Fitting a nanobody to a hemerythrin-like protein from Microvirgula

A lone tryptophan marks this site on a hemerythrin-like domain-containing protein from Microvirgula. It sits in a helix among charged residues and leucines, and the site extends to a helix near the start of the chain and to the tail at its end. The binder is a nanobody. Every structure and every binding outcome here comes from computational prediction, and none has been measured.

Target sequence: MKRHPLLQSLSREHQPALSLAVRLKRADAGQAVSVFAQLDQPALLTHFEEEERDWLPLLLADDERPLRERTLTEHRQLRAQLAAISDGDSARIADFAAALEAHVRFEERELFPLIERHLPG

Starting nanobody: QVQLQESGGGLVQAGGSLRLSCAASGRTEDIRFMGWFRQAPGTEREFVAAIKIRSGKTYYADSVKGRFTISIDKAKNTVYLQMNSLKPEDTAVYYCAALEISGEGPTSFYWGQGTQVTVSS

The predicted pose of the binder on its target:
């Protein structure tokens, strides 16, 4: 399915994030830290900020609020996990990888289609 | 309340150029995106190009990339669409659009009246 042009850059950013998450899930303990170090954390955090600033405000209807709140909740969780891992808690990498993969899939499968209903064309 | 006024349409031969303008007036402070859509007879309205007002980031449909350029004059609240290398398939009514995102009220799309672009072979 073709993504709306206004969301294409965000959707492209999902590809390396998903690839990294899958690699992290498959990594053993020795590899996980080095794979995690390849994550562009500033880009991921900027990605969350763009969604929160530009797109989540479209979702004001009562039946849209669950997806908006889920997005905000998952962004908070992922930010907290990133902070903990960056502070040395490498045991959290596996949970972060699972959460990141699930979050990217949720955005592509549920959040972005909901946003697209607000966009013409 | 936002009003959009398009201008610059007309008849042009294939390979030629046109520049469309869209001036926004009224309460424009919450407009996040401005852009252009087009509709040919018997088709759905399709996205052409958009620009984020604050950042100037631009977005293009694949069919117009490299040929069309969107720009903004913030002082005049006016966006422009420079259309080069025009083809007969670019023939359509072009509509200016603005997306208002306020965070407190409903998200609104505002539409201009449309301007006809006809590209003759």
């Amino acid at each position: 399915m073709k993504r709306h042009p206004l969301l294409q850059s965000l959707s492209r950013e999902h590809q390396p994030a998903l690839s990294l998450a899958v690699r992290l899930k498959r990594a053993d303990a020795g590899q996980a830290v080095s794979v995690f170090a390849q994550l562009d954390q500033p880009a991921l955090l900027t990605h969350f900020e763009e969604e929160e600033r530009d797109w989540l405000p479209l979702l004001l209807a009562d039946d849209e609020r669950p997806l908006r709140e889920r997005t905000l909740t998952e962004h908070r969780q992922l930010r907290a996990q990133l902070a903990a891992i960056s502070d040395g808690d490498s045991a959290r990498i596996a949970d972060f990888a699972a959460a990141l993969e699930a979050h990217v899939r949720f955005e592509e499968r549920e959040l972005f289609p909901l946003i697209e209903r607000h966009l013409p064309g | 309340q936002v009003q959009l006024q398009e201008s610059g349409g007309g008849l042009v031969q294939a390979g030629g150029s046109l520049r469309l303008s869209c001036a926004a007036s009224g309460r424009t402070e919450d407009i996040r995106f401005m852009g252009w859509f087009r509709q040919a007879p018997g088709t759905e309205r399709e996205f052409v190009a958009a620009i984020k007002i604050r950042s100037g980031k631009t977005y293009y449909a694949d069919s117009v990339k490299g040929r069309f350029t969107i720009s903004i004059d913030k002082a005049k609240n006016t966006v422009y669409l420079q259309m080069n290398s025009l083809k007969p398939e670019d023939t359509a009514v072009y509509y200016c659009a603005a997306l208002e995102i306020s965070g407190e009220g409903p998200t609104s799309f505002y539409w201009g009246q449309g301007t006809q672009v006809t590209v003759s072979s």

Residues are numbered sequentially along each chain, without an antibody numbering scheme. Each step changes the nanobody and compares the result with the parent, the best design so far.

1. Problem: What happens on changing arginine 32 to glutamate in CDR1, with lysine 52 to tyrosine and lysine 57 to serine in CDR2? Arg32 and Lys52 form salt bridges to target Asp54, Lys52 also pairs with target Glu50, and Lys57 hydrogen-bonds to target Ser9. Solution: Computed binding goes down, and no reliable pose emerges. Removing three positive charges and adding a negative one probably suits this acidic patch badly.

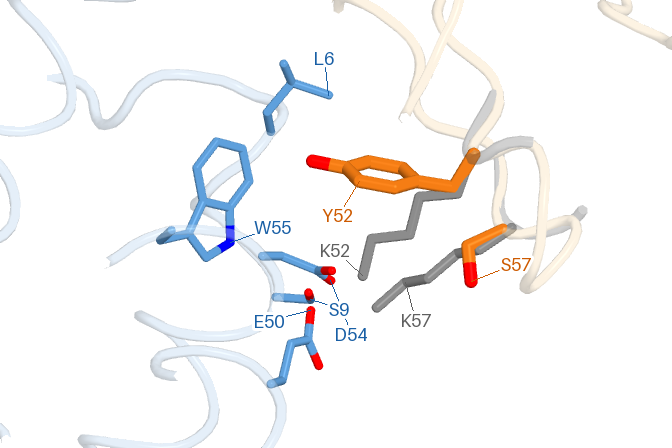
Lysine 52 to tyrosine and lysine 57 to serine, overlaid on the parent's pose near target Ser9, Glu50 and Asp54, with old side chains gray, new ones orange and target residues blue. The close-ups each come from a single predicted structure, whose polar contacts are dashed; the description keeps to bonds found in a majority of the models.

2. Problem: How does the design respond to arginine 54 to valine in CDR2 and threonine 107 to valine in CDR3? Arg54 has no lasting target contact, while Thr107 rests against target Leu58. Solution: This variant is a poorer predicted binder, and its placement is uncertain. Valine keeps threonine's shape but lacks its hydroxyl, which may matter, although the contacts offer no explanation.

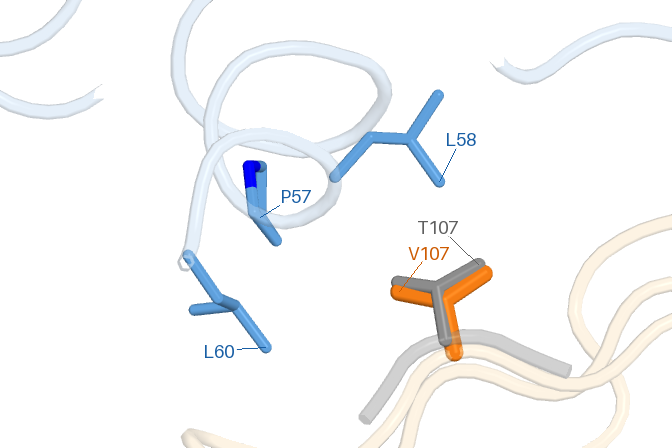
Threonine 107 to valine near target Pro57, Leu58 and Leu60.

3. Problem: What if threonine 107 to valine comes with lysine 57 to serine and, in CDR3, glutamate 104 to threonine? Thr107 touches target Leu58, Lys57 bonds to target Ser9, and Glu104 has no regular partner. Solution: Computed binding falls, with no dependable model of the complex. The changes at 57 and 107 have each now appeared in two losing variants, but neither has been tested alone.

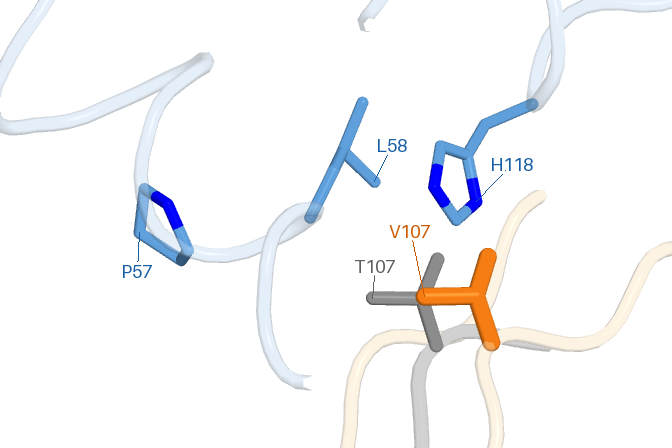
Threonine 107 to valine beside target Pro57, Leu58 and His118.

4. Problem: What comes of arginine 32 to lysine, plus leucine 99 to lysine and glycine 105 to asparagine in CDR3? Arg32 holds target Asp54 and the backbone of target Arg53. Leu99 and Gly105 only graze target Leu58 and Leu60, respectively. Solution: The result is a poorer predicted binder with no clear pose. One possible cost is the charge that Lys99 brings to a nonpolar surface.

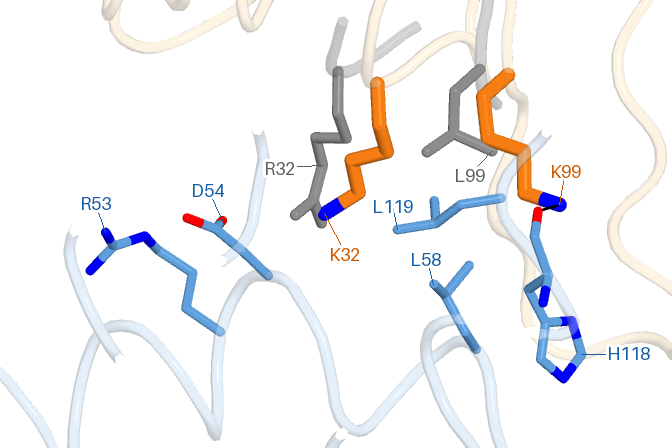
Arginine 32 to lysine and leucine 99 to lysine, with target Arg53, Asp54, Leu58 and Leu119.

5. Problem: What follows from lysine 52 to isoleucine, with isoleucine 101 to valine and phenylalanine 109 to asparagine in CDR3? Lys52 pairs with target Glu50 and Asp54 but lies near the like-charged Arg53. Ile101 touches target Asp54, Pro57 and Leu58, and Phe109 covers target Leu119 and Pro120. Solution: Computed binding goes up sharply, and this variant becomes the parent. The pose shifts, with Ile52 against target Asp54 and Trp55, Asn109 on Pro120, and Val101 making only faint contact. The nanobody's Lys57 and Tyr59 now engage target Glu50, and its Thr107 moves from target Leu58 to His118. A nonpolar residue at 52 plausibly suits the tryptophan and avoids repulsion from Arg53, but the three changes share the credit.

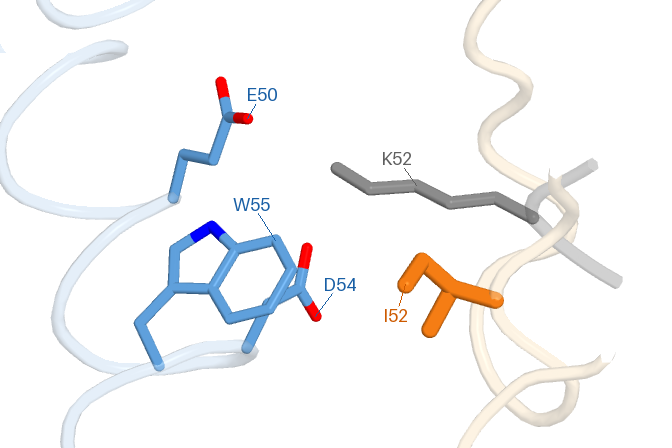
Lysine 52 to isoleucine beside target Glu50, Asp54 and Trp55.

6. Problem: Do isoleucine 53 to leucine and lysine 57 to arginine, both in CDR2, make a difference? Ile53 has no consistent target contact, and Lys57 forms a salt bridge with target Glu50. Solution: Computed binding is about level, so the parent stays. Leu53 finds no partner either. Arg57 keeps the salt bridge, though it comes close to target Arg53, so either positive side chain seems able to serve.

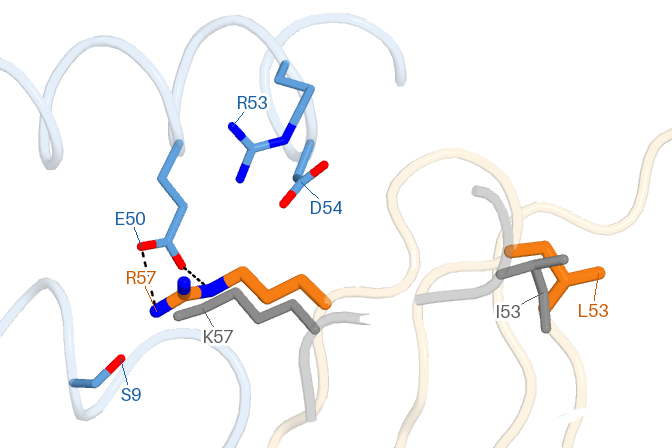
Lysine 57 to arginine and isoleucine 53 to leucine near target Glu50, Arg53 and Asp54.

7. Problem: What is the effect of phenylalanine 33 to asparagine in CDR1, with valine 101 to methionine and threonine 107 to histidine? Phe33 contacts target Leu6, Leu119 and Pro120, Val101 brushes target Pro57, Leu58 and Leu60, and Thr107 hydrogen-bonds to target His118. Solution: Computed binding drops steeply, and the pose cannot be trusted. Small, polar asparagine is probably ill suited to the greasy surroundings of position 33, and histidine may not reproduce threonine's bond.

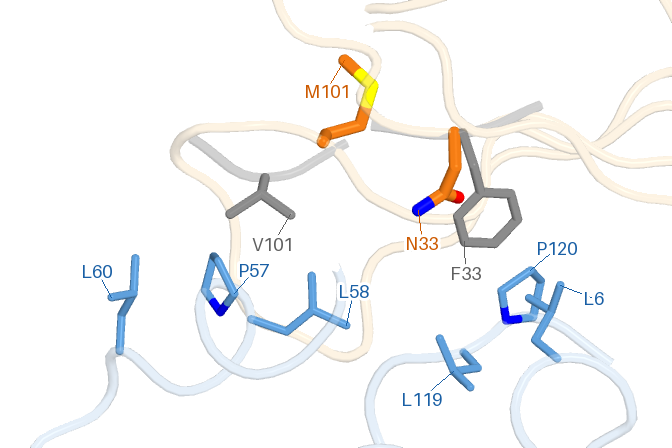
Phenylalanine 33 to asparagine and valine 101 to methionine, overlaid on the parent's pose near target Leu6, Leu58, Leu119 and Pro120.

8. Problem: How about phenylalanine 33 to isoleucine, with alanine 97 to tyrosine at the base of CDR3? Both old residues touch target Pro120, and Phe33 also reaches target Leu6 and Leu119. Solution: Predicted binding hardly moves, and the parent is kept. Ile33 switches to target Trp55, while Tyr97 stays on Pro120. Position 33 apparently can do without a ring if it remains hydrophobic.

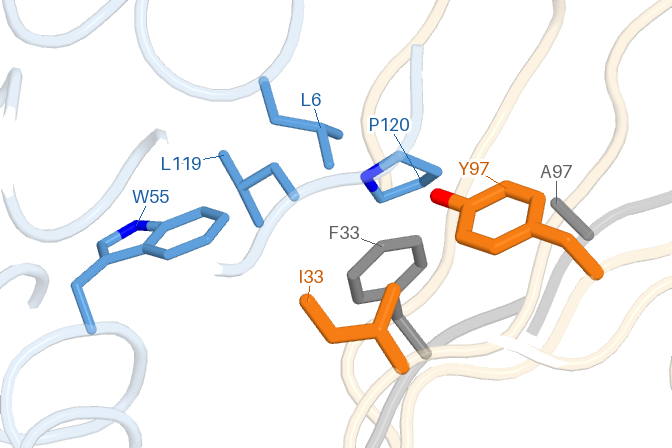
Phenylalanine 33 to isoleucine and alanine 97 to tyrosine, with target Leu6, Trp55, Leu119 and Pro120.

9. Problem: Where do arginine 32 to glutamine, tyrosine 59 to phenylalanine in CDR2, and threonine 107 to glutamate lead? Arg32 now just skims target Pro57. Tyr59 lies on target Leu6 and hydrogen-bonds to Glu50, and Thr107 bonds to target His118. Solution: They give a poorer predicted binder. Gln32 gains contact with target Leu58, but Phe59 keeps only Leu6 and Glu107 scarcely reaches target Arg117. The two lost hydrogen bonds are the likely cost.

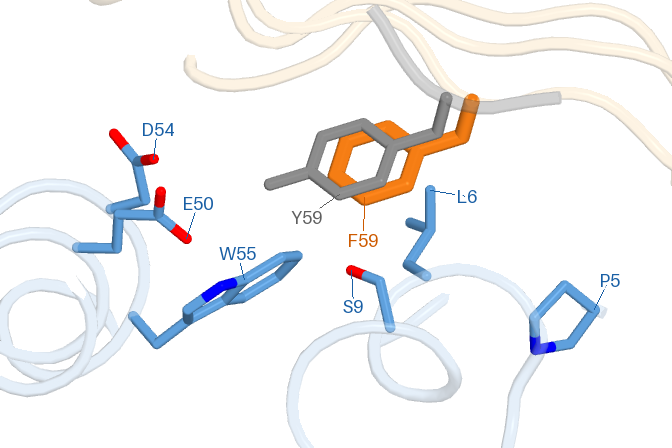
Tyrosine 59 to phenylalanine near target Leu6, Glu50 and Trp55.

10. Problem: What do lysine 57 to glutamine, alanine 97 to methionine and asparagine 109 to lysine do together? Lys57 pairs with target Glu50, and the other two sit against target Pro120. Solution: Down goes computed binding, by a wide margin, leaving no credible pose. Glutamine cannot form the salt bridge, and lysine may fit badly beside the proline. Bulk at 97 is a weaker suspect, since tyrosine is tolerated there in step 8.

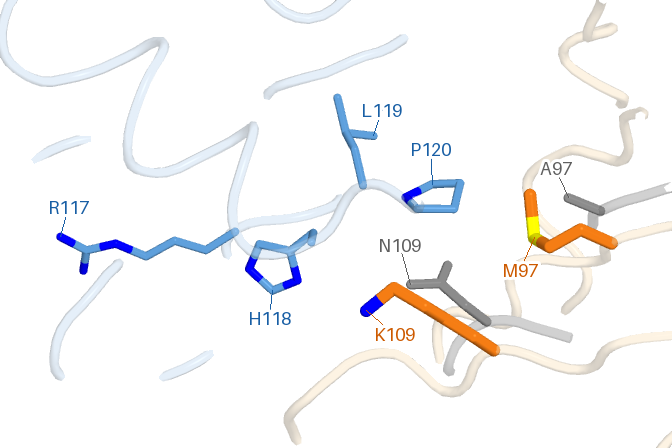
Asparagine 109 to lysine and alanine 97 to methionine near target His118, Leu119 and Pro120.

11. Problem: What results from arginine 32 to tryptophan, leucine 99 to tyrosine and asparagine 109 to leucine? Arg32 grazes target Pro57, Leu99 lies against target His118 and Leu119, and Asn109 touches target Pro120. Solution: This is a much poorer predicted binder, despite new contacts. Trp32 reaches target Asp54, Pro57 and Leu58, Tyr99 hydrogen-bonds to His118, and Leu109 stays on Pro120. However, the nanobody's Thr107 loses its bond to His118, and its Ala97 and Phe37 lose target Pro120 and Gly121, respectively. The added bulk may unseat the target's tail.

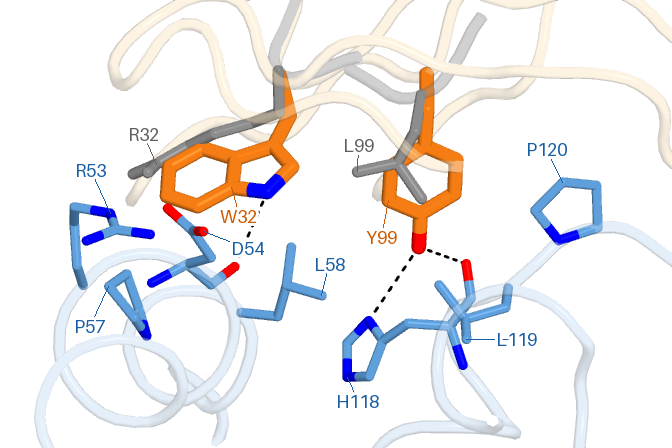
Leucine 99 to tyrosine and arginine 32 to tryptophan among target Asp54, Pro57, Leu58 and His118.

12. Problem: How does the interface take tyrosine 59 to serine and, in CDR3, serine 102 to tyrosine? Tyr59 links target Leu6 and Glu50, while Ser102 lightly brushes target Leu60. Solution: Computed binding goes down a long way. Ser59 still touches Leu6 but loses the bond to Glu50, and Tyr102 finds no stable contact. A hydroxyl at 59 probably needs tyrosine's length to reach the acid.

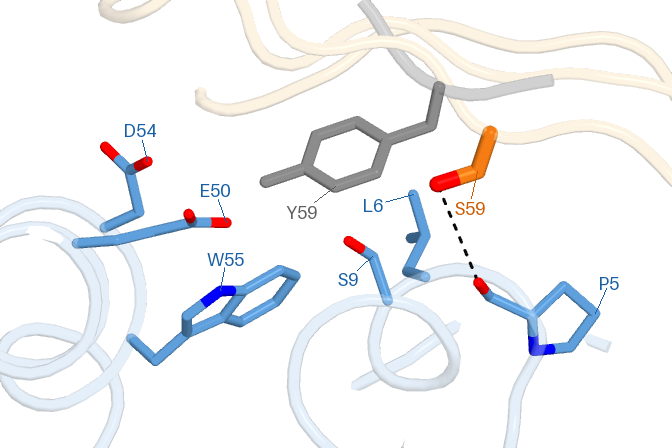
Tyrosine 59 to serine beside target Leu6, Glu50 and Trp55.

13. Problem: What about tyrosine 59 to valine, glycine 105 to isoleucine and asparagine 109 to tryptophan? Tyr59 engages target Leu6 and Glu50, Gly105 skims target Leu58 and Leu60, and Asn109 meets target Pro120. Solution: The variant is a far poorer predicted binder, in a shifted pose. Trp109 keeps Pro120 and bonds to the backbone of target His118, but Val59 hardly touches the target and Ile105 has no lasting contact. The nanobody's Phe33 trades target Leu6 and Pro120 for Trp55. Losing the tyrosine and crowding the tail could both contribute.

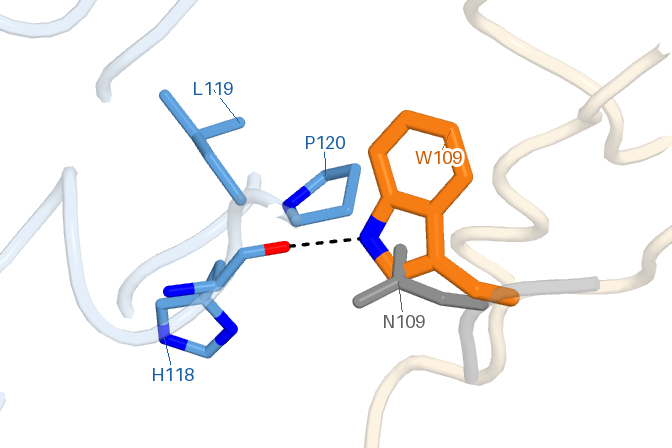
Asparagine 109 to tryptophan near target His118, Leu119 and Pro120.

14. Problem: What happens with arginine 32 to lysine, leucine 99 to alanine and serine 102 to alanine? Leu99 leans on target His118 and Leu119, while Arg32 and Ser102 only graze target Pro57 and Leu60, respectively. Solution: Computed binding declines. Lys32 picks up target Leu58 and Ala102 behaves much like the serine, but Ala99 barely reaches the tail. Alanine is probably too short to fill leucine's place.

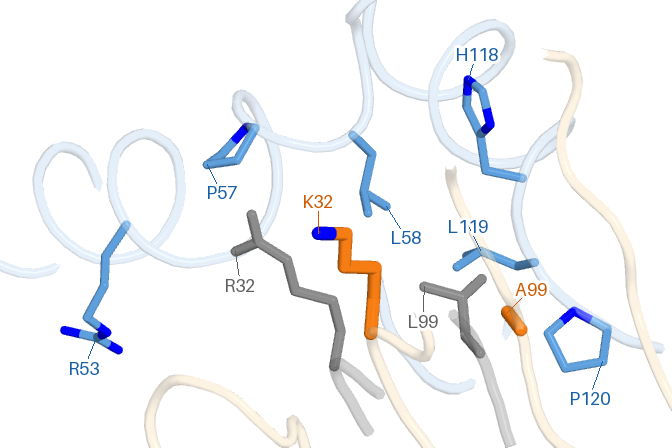
Leucine 99 to alanine and arginine 32 to lysine, with target Pro57, Leu58, His118 and Leu119.

15. Problem: Do arginine 54 to valine and, in CDR3, glutamate 100 to alanine matter? Neither old residue has a lasting contact with the target. Solution: The pair makes a better predicted binder, which becomes the parent. Neither new residue settles on the target, though the nanobody's Leu99 gains target Leu58. The contacts explain little, and the effect may be indirect. Val54 also appears in the losing step 2, with a different parent and companion change.

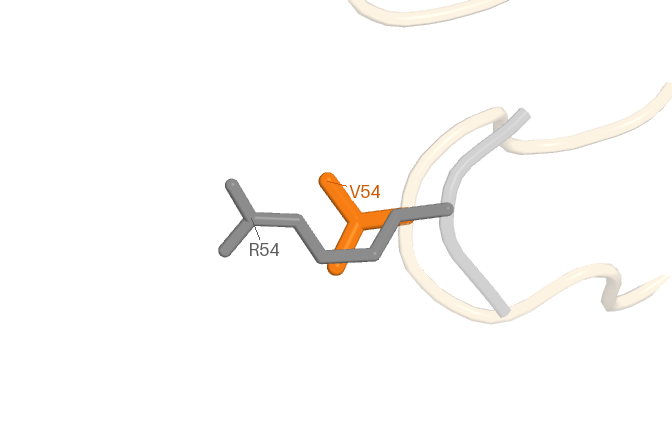
Arginine 54 to valine, with no target residue close enough to draw.

16. Problem: What do phenylalanine 33 to leucine, isoleucine 52 to valine and lysine 57 to arginine bring? Phe33 touches target Leu6, Leu119 and Pro120, Ile52 rests on target Asp54 and Trp55, and Lys57 pairs with target Glu50. Solution: Computed binding goes up, and all three changes carry forward. Leu33 spans target Leu6 and Trp55, Val52 keeps isoleucine's contacts, and Arg57 forms salt bridges to both Glu50 and Asp54. The nanobody's Val54 adds a backbone hydrogen bond to target Arg53. Since Arg57 brings no gain in step 6, its smaller neighbors here may help it reach both acids.

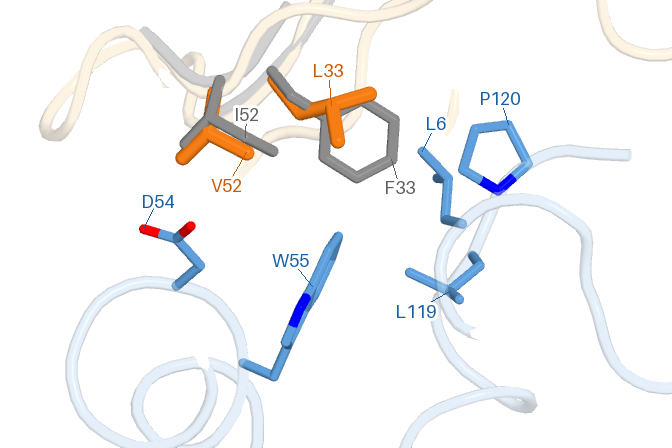
Phenylalanine 33 to leucine and isoleucine 52 to valine around target Leu6, Asp54 and Trp55.

17. Problem: How does CDR2 respond to valine 54 to leucine, serine 55 to proline and tyrosine 59 to tryptophan? Val54's backbone bonds to target Arg53, and Ser55 to target Asp54. Tyr59 now touches target Leu6 and Trp55 and hydrogen-bonds to both Glu50 and Asp54. Solution: The design is a poorer predicted binder. Trp59 keeps Leu6 and Trp55 and bonds to the Leu6 backbone, but loses both acids. Leu54 loses its contact and Pro55 only brushes target Arg53, so a dismantled polar network is the likely cause.

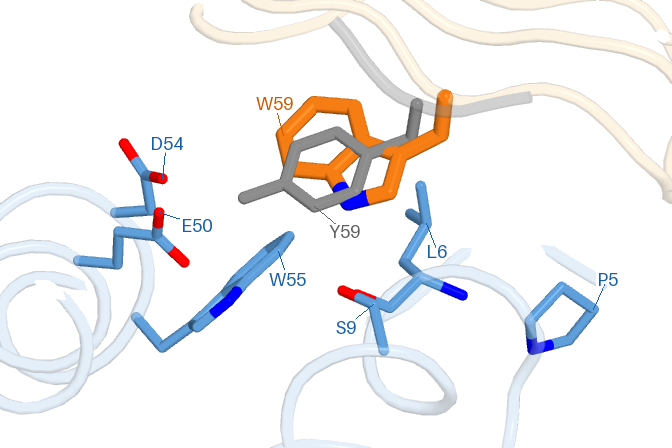
Tyrosine 59 to tryptophan near target Leu6, Glu50, Asp54 and Trp55.

18. Problem: What is the result of arginine 57 to tyrosine and glutamate 104 to tryptophan? Arg57 bridges target Glu50 and Asp54, and Glu104 just grazes target Leu60. Solution: Computed binding falls heavily. Tyr57 lies against target Arg53 with no salt bridge, Trp104 finds no regular partner, and the nanobody's Val54 loses its backbone bond. The missing positive charge probably accounts for much of the drop.

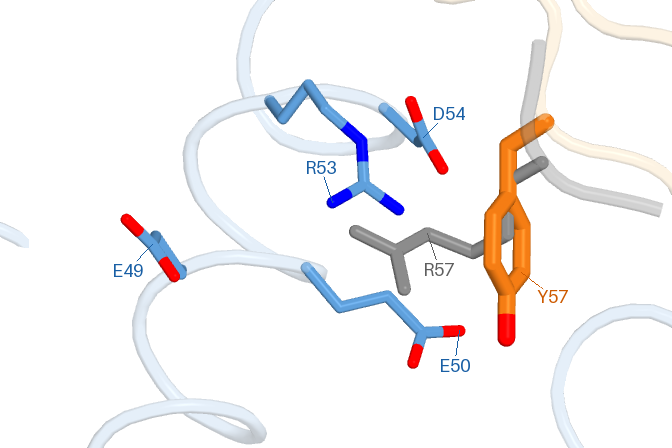
Arginine 57 to tyrosine beside target Glu50, Arg53 and Asp54.

The best design is the one from step 16, which combines the changes of steps 5, 15 and 16. It is a far better predicted binder than the start, and its interface is modelled with confidence.

Final nanobody: QVQLQESGGGLVQAGGSLRLSCAASGRTEDIRLMGWFRQAPGTEREFVAAIVIVSGRTYYADSVKGRFTISIDKAKNTVYLQMNSLKPEDTAVYYCAALAVSGEGPTSNYWGQGTQVTVSS

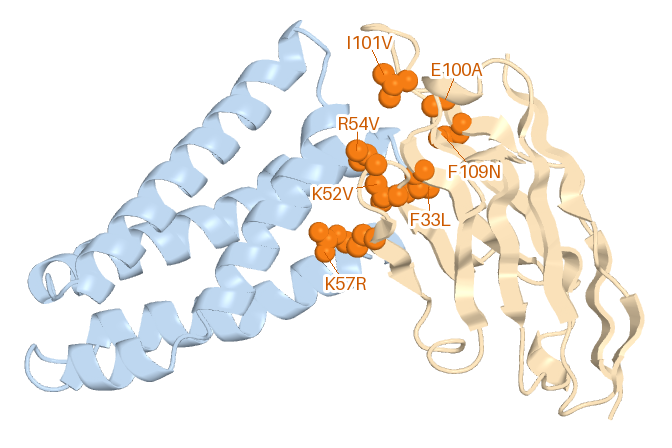
The whole final complex, with the target pale blue, the nanobody pale orange and the side chains that differ from the start as orange spheres.

What does this target want from a binder? Around target Leu6 and Trp55, the predictions favor modest hydrophobic side chains, here Leu33 and Val52, with framework Phe47 covering target Pro5 and Leu6. At target Glu50 and Asp54 they favor a positive charge at nanobody position 57 and a tyrosine at 59, supported by Ser55. Every variant that removes that charge or that tyrosine is a poorer predicted binder, though always with other changes alongside.

At the target's tail, from His118 to Gly121, the predictions favor a mid-sized hydrophobic Leu99, a hydrogen-bonding Thr107 and a compact Asn109, with framework Phe37 and Trp111 against the last two target residues. They disfavor variants with a polar residue at 33, a charged, tiny or aromatic one at 99, or a bulky one at 109. Large side chains at 102, 104 and 105 find no lasting contact, and extra contacts elsewhere do not appear to repay disturbing the acidic pair or the tail.